# Engineering an Antibody Fv Against HPr

The target is the phosphocarrier protein HPr from a Deltaproteobacteria bacterium.

Target sequence: MIVEETFEIVNEKGMHARAAGKVVALAKQFESEIYLIKDGNAVDAKSILEMMTLAAAKGSKVTVRAEGRDAQTAVAAIGAVIEDKFGEEA

Starting Fv, with heavy and light chains each numbered sequentially: VH: EVQLQQSGAELVRPGASVKLSCTTSGFIFDDFSIHWVKQRPEQGLEWIGRLRYYDGDTKYDPKFQGKATITVDTSSNTAYLHLSSLTSEDTAVYYCDGSQYLLMLSYWGPGTSVTVSS VL: DIVMTQSPSSLTVTTGEKVTMTCKSSQSLLFKRSRANRLTWYQQKPGQSPKLLIYWGSFRKSGVPDRFTGSGSGTDFTLSISGVQAEDLAVYYCQNYHRDGATFGAGTKLELK

Here is the predicted structure of the unmutated complex.
Amino acid sequence: MIVEETFEIVNEKGMHARAAGKVVALAKQFESEIYLIKDGNAVDAKSILEMMTLAAAKGSKVTVRAEGRDAQTAVAAIGAVIEDKFGEEA
Amino acid sequence: EVQLQQSGAELVRPGASVKLSCTTSGFIFDDFSIHWVKQRPEQGLEWIGRLRYYDGDTKYDPKFQGKATITVDTSSNTAYLHLSSLTSEDTAVYYCDGSQYLLMLSYWGPGTSVTVSS
Amino acid sequence: DIVMTQSPSSLTVTTGEKVTMTCKSSQSLLFKRSRANRLTWYQQKPGQSPKLLIYWGSFRKSGVPDRFTGSGSGTDFTLSISGVQAEDLAVYYCQNYHRDGATFGAGTKLELK
Repeated sequence: MIVEETFEIVNEKGMHARAAGKVVALAKQFESEIYLIKDGNAVDAKSILEMMTLAAAKGSKVTVRAEGRDAQTAVAAIGAVIEDKFGEEA
Repeated sequence: EVQLQQSGAELVRPGASVKLSCTTSGFIFDDFSIHWVKQRPEQGLEWIGRLRYYDGDTKYDPKFQGKATITVDTSSNTAYLHLSSLTSEDTAVYYCDGSQYLLMLSYWGPGTSVTVSS
Repeated sequence: DIVMTQSPSSLTVTTGEKVTMTCKSSQSLLFKRSRANRLTWYQQKPGQSPKLLIYWGSFRKSGVPDRFTGSGSGTDFTLSISGVQAEDLAVYYCQNYHRDGATFGAGTKLELK
């Protein structure tokens, strides 16, 4: 099953190395294939190297897309990380 | 994969201080934090505080300010909990809990028993 | 600060029964868009350290049996165990997740007849 949802990057630093690392660590807990998509460019949410290339600054819209039997859960969990500013105060 | 080892049981006198250790093995990301949690006999869990590895930032529950201090030796991946001016109220098991943000990757140590005996 | 209130303080049941326990937060723990919640459930068996069961209110950690279900949203949360087994004897704690600190509920002790 394919599920996707779009989220806004709201932390001051955006999707930098620590933020990407948190997404990668969480994404690896799911069976589904998971992609983050910005401006038509998709990166594997389980690859730190690909995630570092996304360049999602504050204000960016990023679509989380998952394919697999846990896809709905995966999108919701990664979306929560984004909404929580990747655990950052600002 | 990530595992935490804690130091052995402590029997200490009132008024003394104790230093508990928690060593992390396995790969961790730079956002790793060590949390310390107190559990008195037959009681619930009390959060003491945490230390965030990448910047050394600490936060404490107000009940433990002045009582507890959390430090880390990053070269050995060992966190420490210092407890000062011990009283019978400090008799408890102390857990370290290693987490990579969100507690969803939480790794609990086995606990260290501290007994404060007069 | 956030207060976490668990009820009941204890439950006594027979194996195979369904169990529910509640956790109430003094403030909303909801993530508006994802609909996840800043709530974690732990299981602590006798003589053991706590283990993570449920994160974000309803997401089972890998390896947690399907009989454990986290539900609820905002301020009211429930942990359910369908078909309680002997190994489920434990104290169950809820905790609000907060990057600047965390608060545990007082726990619900599950006992078997």

All structures and outcomes here are computed predictions, not experimental measurements.

## Step 1

The mutations are heavy Leu105 to Arg, light Phe31 to Leu and light Arg33 to Lys. Leu105 grazes target Gln29, Phe31 covers target Ala80, Glu83 and Asp84, and Arg33 salt-bridges target Glu5.

Predicted affinity is maintained, so the starting design remains the baseline. Lys33 loses the Glu5 bridge, but a new one between heavy Asp31 and target Lys22 may compensate.

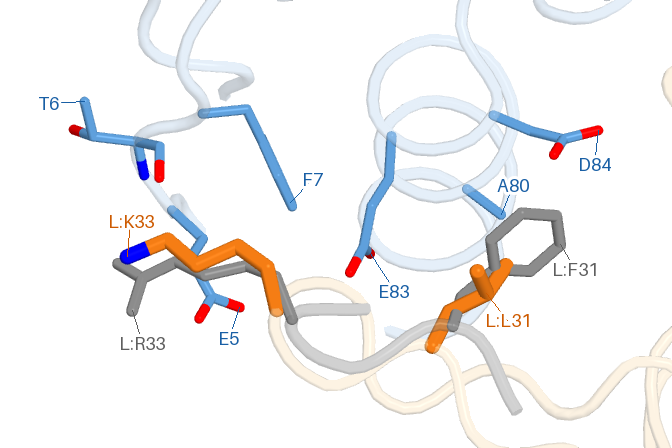
Light Arg33 to Lys and Phe31 to Leu (old gray, new orange), with target Glu5, Phe7 and Glu83 in blue. Dashes in these pictures mark polar contacts in a single prediction; the discussion ignores those that don't recur across predictions.

## Step 2

Heavy Arg52 to Asp joins light Phe31 to Leu, Lys32 to Glu and Arg33 to Lys. Arg52 has no stable contact, while the light residues all meet target Glu83.

This variant is predicted to bind better and becomes the baseline. Heavy Asp52 and Asp31 now form salt bridges with target Arg18, and Glu32 preserves a backbone hydrogen bond to Glu83. Replacing a positive charge with a negative one near Arg18 plausibly helps, though that mutation is not tested alone.

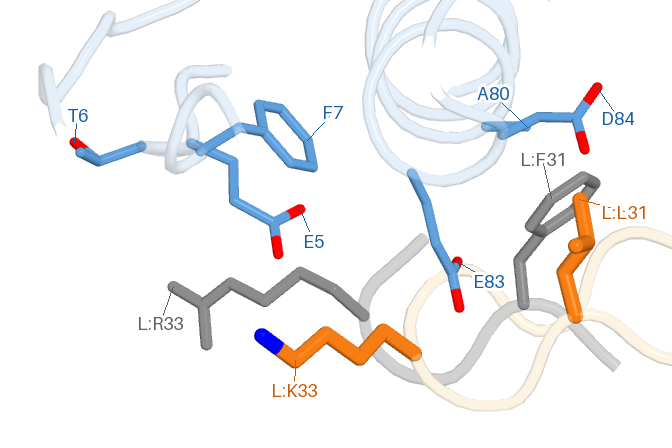
Light Arg33 to Lys and Phe31 to Leu, with target Glu5, Ala80 and Glu83.

## Step 3

The light chain takes Glu32 to Tyr, Trp56 to Tyr and Arg99 to Gln. Glu32 bonds to target Glu83, Trp56 covers target Ala80, Val81 and Asp84, and Arg99 hydrogen-bonds to the target backbone at Asp84, Gly87 and Glu88.

The computed change in binding is a decrease, and the baseline stands. Tyr56 bonds to Asp84 but leaves Val81, while Gln99 bonds only to Glu88. Glutamine probably lacks arginine's reach along this loop.

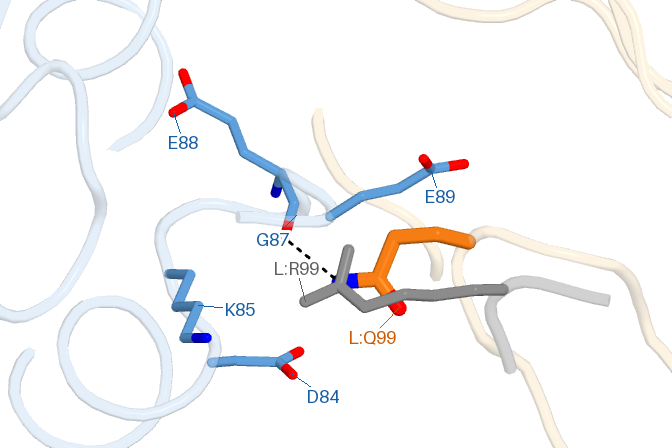
Light Arg99 to Gln, with target Asp84, Gly87 and Glu88.

## Step 4

Heavy Tyr101 to Arg accompanies light Ser34 to His and Ser62 to His. Tyr101 lies among target Lys22, Val81, Asp84 and Phe86, Ser34 hydrogen-bonds to target Glu83, and Ser62 brushes target Gln29.

Predicted affinity falls sharply, and the mutations are dropped. No reliable complex emerges, so explanations are tentative: histidine may crowd the serine's site, or arginine may repel Lys22.

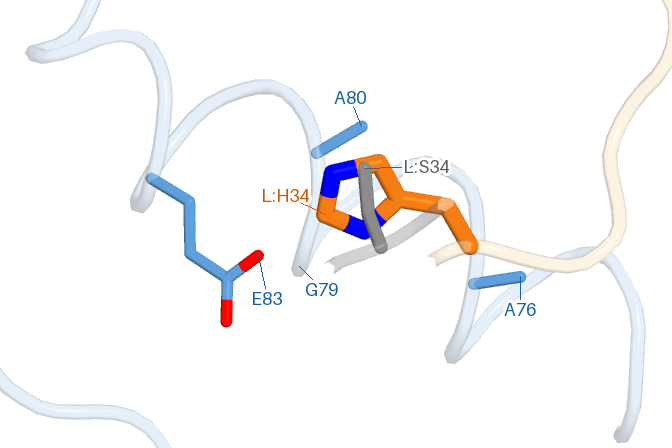
Light Ser34 to His, with target Gly79, Ala80 and Glu83.

## Step 5

Heavy Leu102 to His and Leu105 to Arg come with light His98 to Tyr. The leucines only graze target Asp84 and Gln29, respectively, and His98 has no lasting contact.

The variant is expected to bind better and is adopted. In a shifted pose, His102 hydrogen-bonds to Asp84 and packs against target Val81 and Phe86, while heavy Leu103 gains target Ala25 and Leu26. Arg105 and Tyr98 make little or no contact, suggesting that histidine's polar ring suits this partly charged, partly hydrophobic patch.

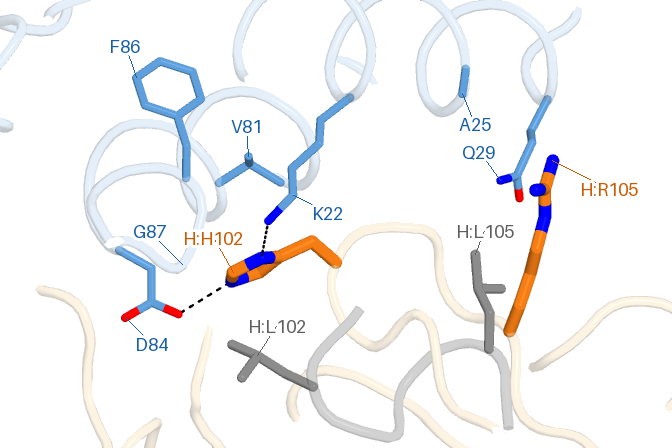
Heavy Leu102 to His and Leu105 to Arg, with target Gln29, Asp84 and Phe86, the old binder overlaid on the new pose.

## Step 6

The mutations are heavy Asp31 to Leu, light Glu32 to Tyr and light Phe59 to Gly. Asp31 pairs with target Arg18, Glu32 bonds to target Glu83, and Phe59 rests on target Thr73, Ala76 and Ala77.

The predicted effect is a large loss of binding, so the baseline holds. The variant cannot be placed confidently. Removing a salt bridge and helix packing together may be responsible.

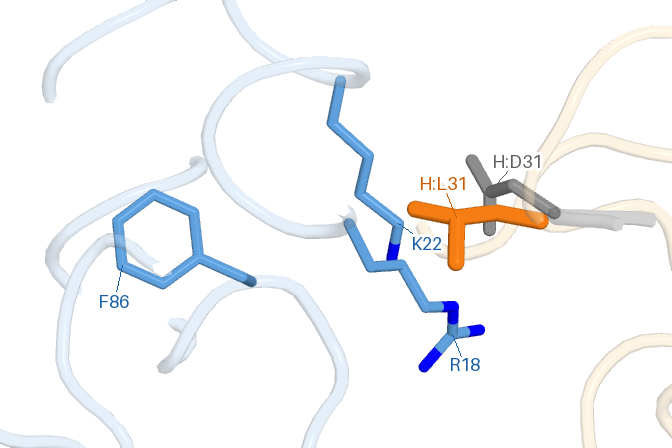
Heavy Asp31 to Leu, overlaid on the baseline pose, with target Arg18 and Lys22.

## Step 7

Heavy Leu103 to Val joins light Lys33 to His and Ser34 to Gly. Leu103 contacts target Lys22, Ala25 and Leu26, Lys33 pairs with target Glu5 in this baseline, and Ser34 bonds to target Glu83.

Computed affinity drops steeply, and the variant is discarded without a dependable structure. Valine's shorter reach, histidine's weaker charge and the missing serine hydroxyl could each contribute.

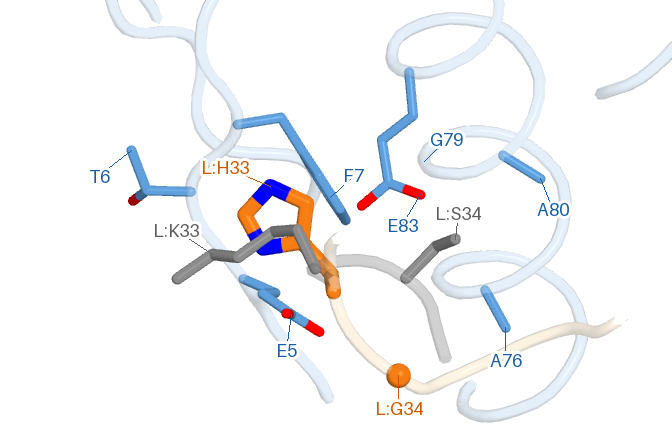
Light Lys33 to His and Ser34 to Gly, with target Glu5, Phe7 and Glu83.

## Step 8

Heavy Tyr54 to Glu accompanies light Arg38 to Tyr and Trp56 to Tyr. Tyr54 lies against target Arg18, Arg38 salt-bridges target Asp84, and Trp56 touches target Ala80.

This variant is predicted to bind far worse and is set aside. Its binding mode is uncertain, but tyrosine cannot supply the charge that complements Asp84, a likely cost.

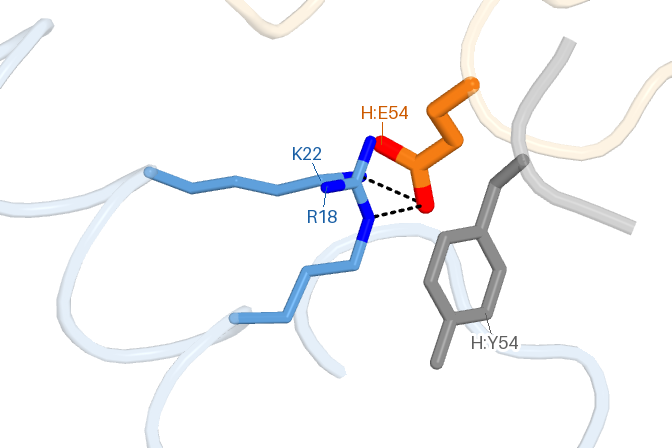
Heavy Tyr54 to Glu, with target Arg18 and Lys22.

## Step 9

Heavy Tyr54 to Trp and His102 to Tyr come with light Trp56 to Leu. Tyr54 meets target Arg18, His102 target Val81, Asp84 and Phe86, and Trp56 target Ala80.

The modelled change in binding is a decrease, leaving the baseline in place. Trp54 retains Arg18, and Leu56 moves to target Ala77. Tyr102 still bonds to Asp84 but loses Val81 and Phe86, and heavy Leu103 loses helix contacts. The larger ring at 102 may displace the loop.

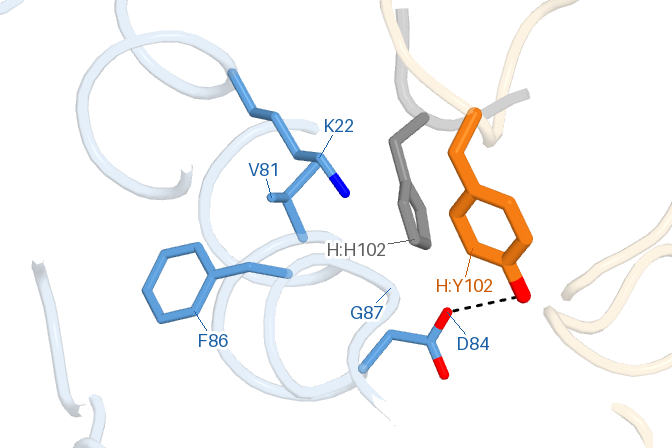
Heavy His102 to Tyr, with target Val81, Asp84 and Phe86.

## Step 10

The mutations are heavy Leu103 to Ile, light Ser34 to Asn and light Arg38 to Phe. Leu103 sits against target Ala25 and Leu26, while Ser34 and Arg38 hold target Glu83 and Asp84, respectively.

Predicted affinity decreases greatly, and nothing is kept. No trustworthy pose shows why, but disturbing the partners of both acidic residues is a plausible cause.

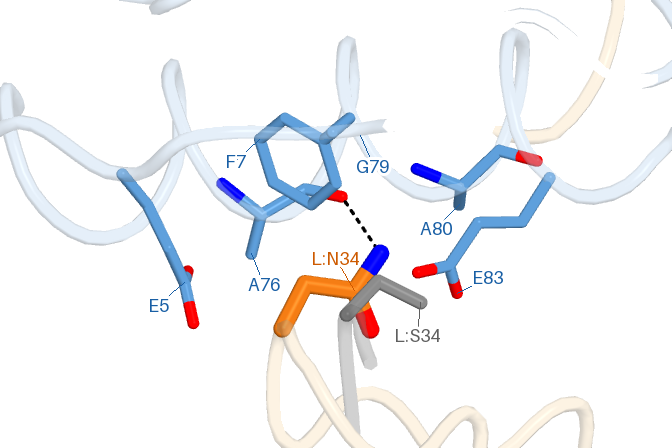
Light Ser34 to Asn, with target Gly79, Ala80 and Glu83.

## Step 11

Heavy Tyr54 to Phe joins light Leu31 to Phe and Arg38 to His. Tyr54 touches target Arg18, Leu31 target Ala80 and Glu83, and Arg38 target Asp84.

The variant is expected to bind much worse and is rejected. Both phenylalanines preserve the earlier packing, but His38 makes no stable contact. The lost Asp84 salt bridge is the likeliest explanation.

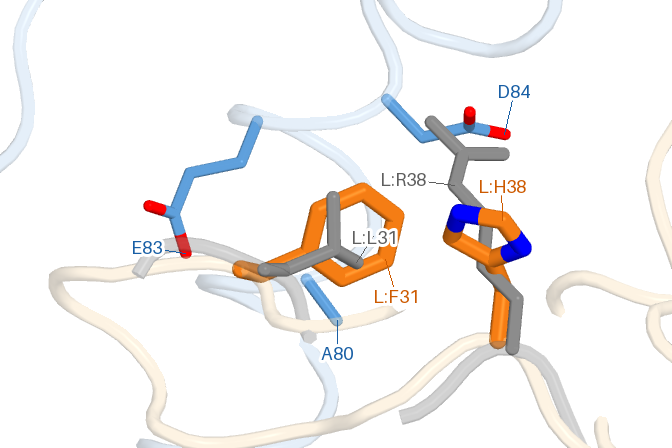
Light Leu31 to Phe and Arg38 to His, with target Ala80, Glu83 and Asp84.

## Step 12

The light chain takes Leu31 to Ile, Ser34 to Arg and Trp56 to Phe. Each old residue touches target Ala80, and Ser34 hydrogen-bonds to target Glu83 through both backbone and side chain.

The computed effect on binding is a large decrease, so the baseline stays. Arg34 gains a salt bridge to target Glu5 but loses the Glu83 bonds. The pose shifts, and heavy Asp31 loses its bridge to target Arg18. Arginine is probably too bulky for the serine's place.

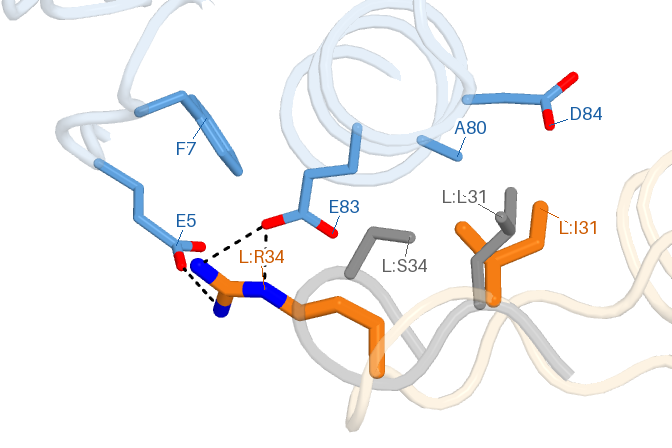
Light Ser34 to Arg and Leu31 to Ile, with target Glu5 and Glu83, the old binder overlaid on the new pose.

## Step 13

Heavy Ile28 to Thr accompanies light Ala36 to Leu and Phe59 to Leu. Ile28 has no persistent contact, Ala36 brushes target Ala80, and Phe59 covers target Thr73, Ala76 and Ala77.

Predicted affinity increases, giving a new baseline. Leu36 takes over Ala76, Leu59 keeps Thr73, and Thr28 stays clear, while neighboring heavy Phe29 gains target Gly21 and Lys22. Better packing in either region could explain the gain.

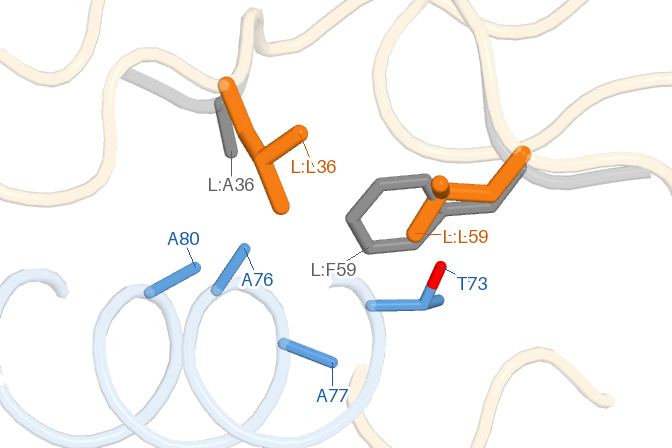
Light Phe59 to Leu and Ala36 to Leu, with target Thr73, Ala76 and Ala77.

## Step 14

Heavy His102 to Leu, heavy Arg105 to Leu and light Leu31 to Phe restore starting residues. His102 engages target Val81, Asp84 and Phe86, Arg105 grazes target Gln29, and Leu31 meets target Ala80 and Glu83.

This variant is predicted to bind far worse and is dropped. Leu105 packs against Gln29, Phe31 trades Ala80 for Asp84, and Leu102 loses Val81 and the Asp84 hydrogen bond. The result supports a role for His102 without isolating it.

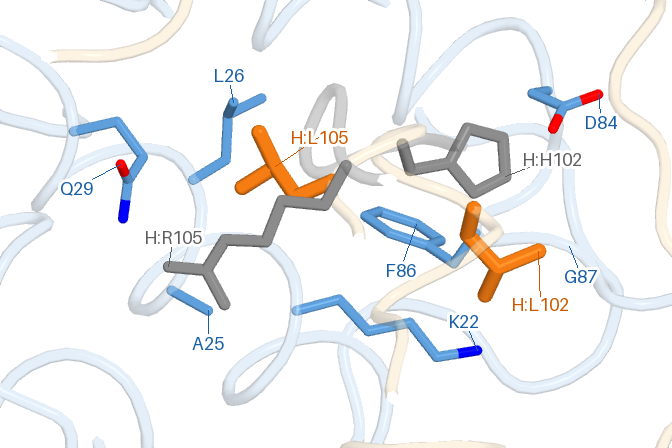
Heavy His102 to Leu and Arg105 to Leu, with target Gln29, Asp84 and Phe86.

## Step 15

Heavy Arg105 to Tyr joins light Arg38 to Gly and Arg99 to Lys. Arg105 skims target Gln29, Arg38 pairs with target Asp84, and Arg99 bonds to the backbone of target Gly87.

The predicted change is a large fall in binding, and the baseline remains. In a shifted pose, Tyr105 hydrogen-bonds to target Ala25 and Gln29, but Gly38 loses contact and Lys99 merely brushes Asp84. The light-chain losses appear to outweigh the new bonds.

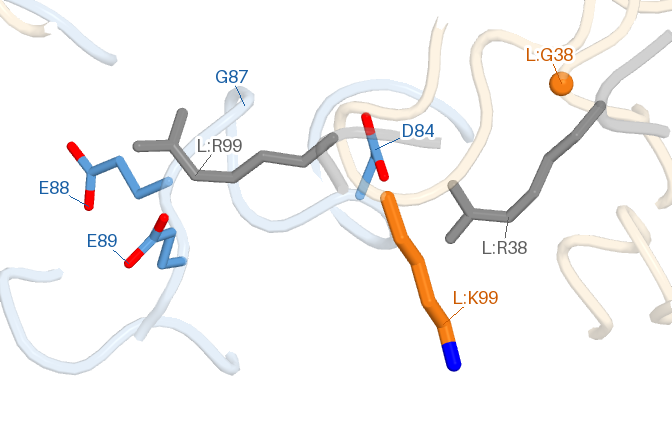
Light Arg99 to Lys and Arg38 to Gly, with target Asp84, Gly87 and Glu88.

## What HPr wants from a binder

The best design comes from step 13 and also carries the mutations of steps 2 and 5. It is predicted to bind far better than the start, with a confidently modelled interface.

Final sequence: VH: EVQLQQSGAELVRPGASVKLSCTTSGFTFDDFSIHWVKQRPEQGLEWIGRLDYYDGDTKYDPKFQGKATITVDTSSNTAYLHLSSLTSEDTAVYYCDGSQYHLMRSYWGPGTSVTVSS VL: DIVMTQSPSSLTVTTGEKVTMTCKSSQSLLLEKSRLNRLTWYQQKPGQSPKLLIYWGSLRKSGVPDRFTGSGSGTDFTLSISGVQAEDLAVYYCQNYYRDGATFGAGTKLELK

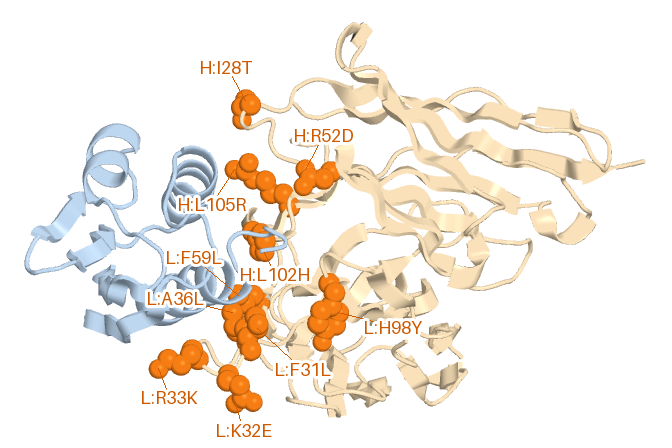
The final complex, with the target pale blue, the binder pale orange and mutated side chains as orange spheres.

The predictions favor complementary charges: light Arg38 against target Asp84, and heavy Asp31 and Asp52 around target Arg18. They favor a small hydrogen-bonding serine at light 34 for target Glu83, a compact polar ring at heavy 102 for target Val81, Asp84 and Phe86, and arginine at light 99 along the target's Gly87 loop. Leucines at heavy 103 and light 31, 36 and 59, together with light Trp56, cover the target's helices.

Because mutations come in groups, individual assignments remain inferences. The clearest things to avoid are removing the charge at light 38 and replacing the serine at light 34: every variant that does either is predicted to bind far worse, even when it gains other contacts.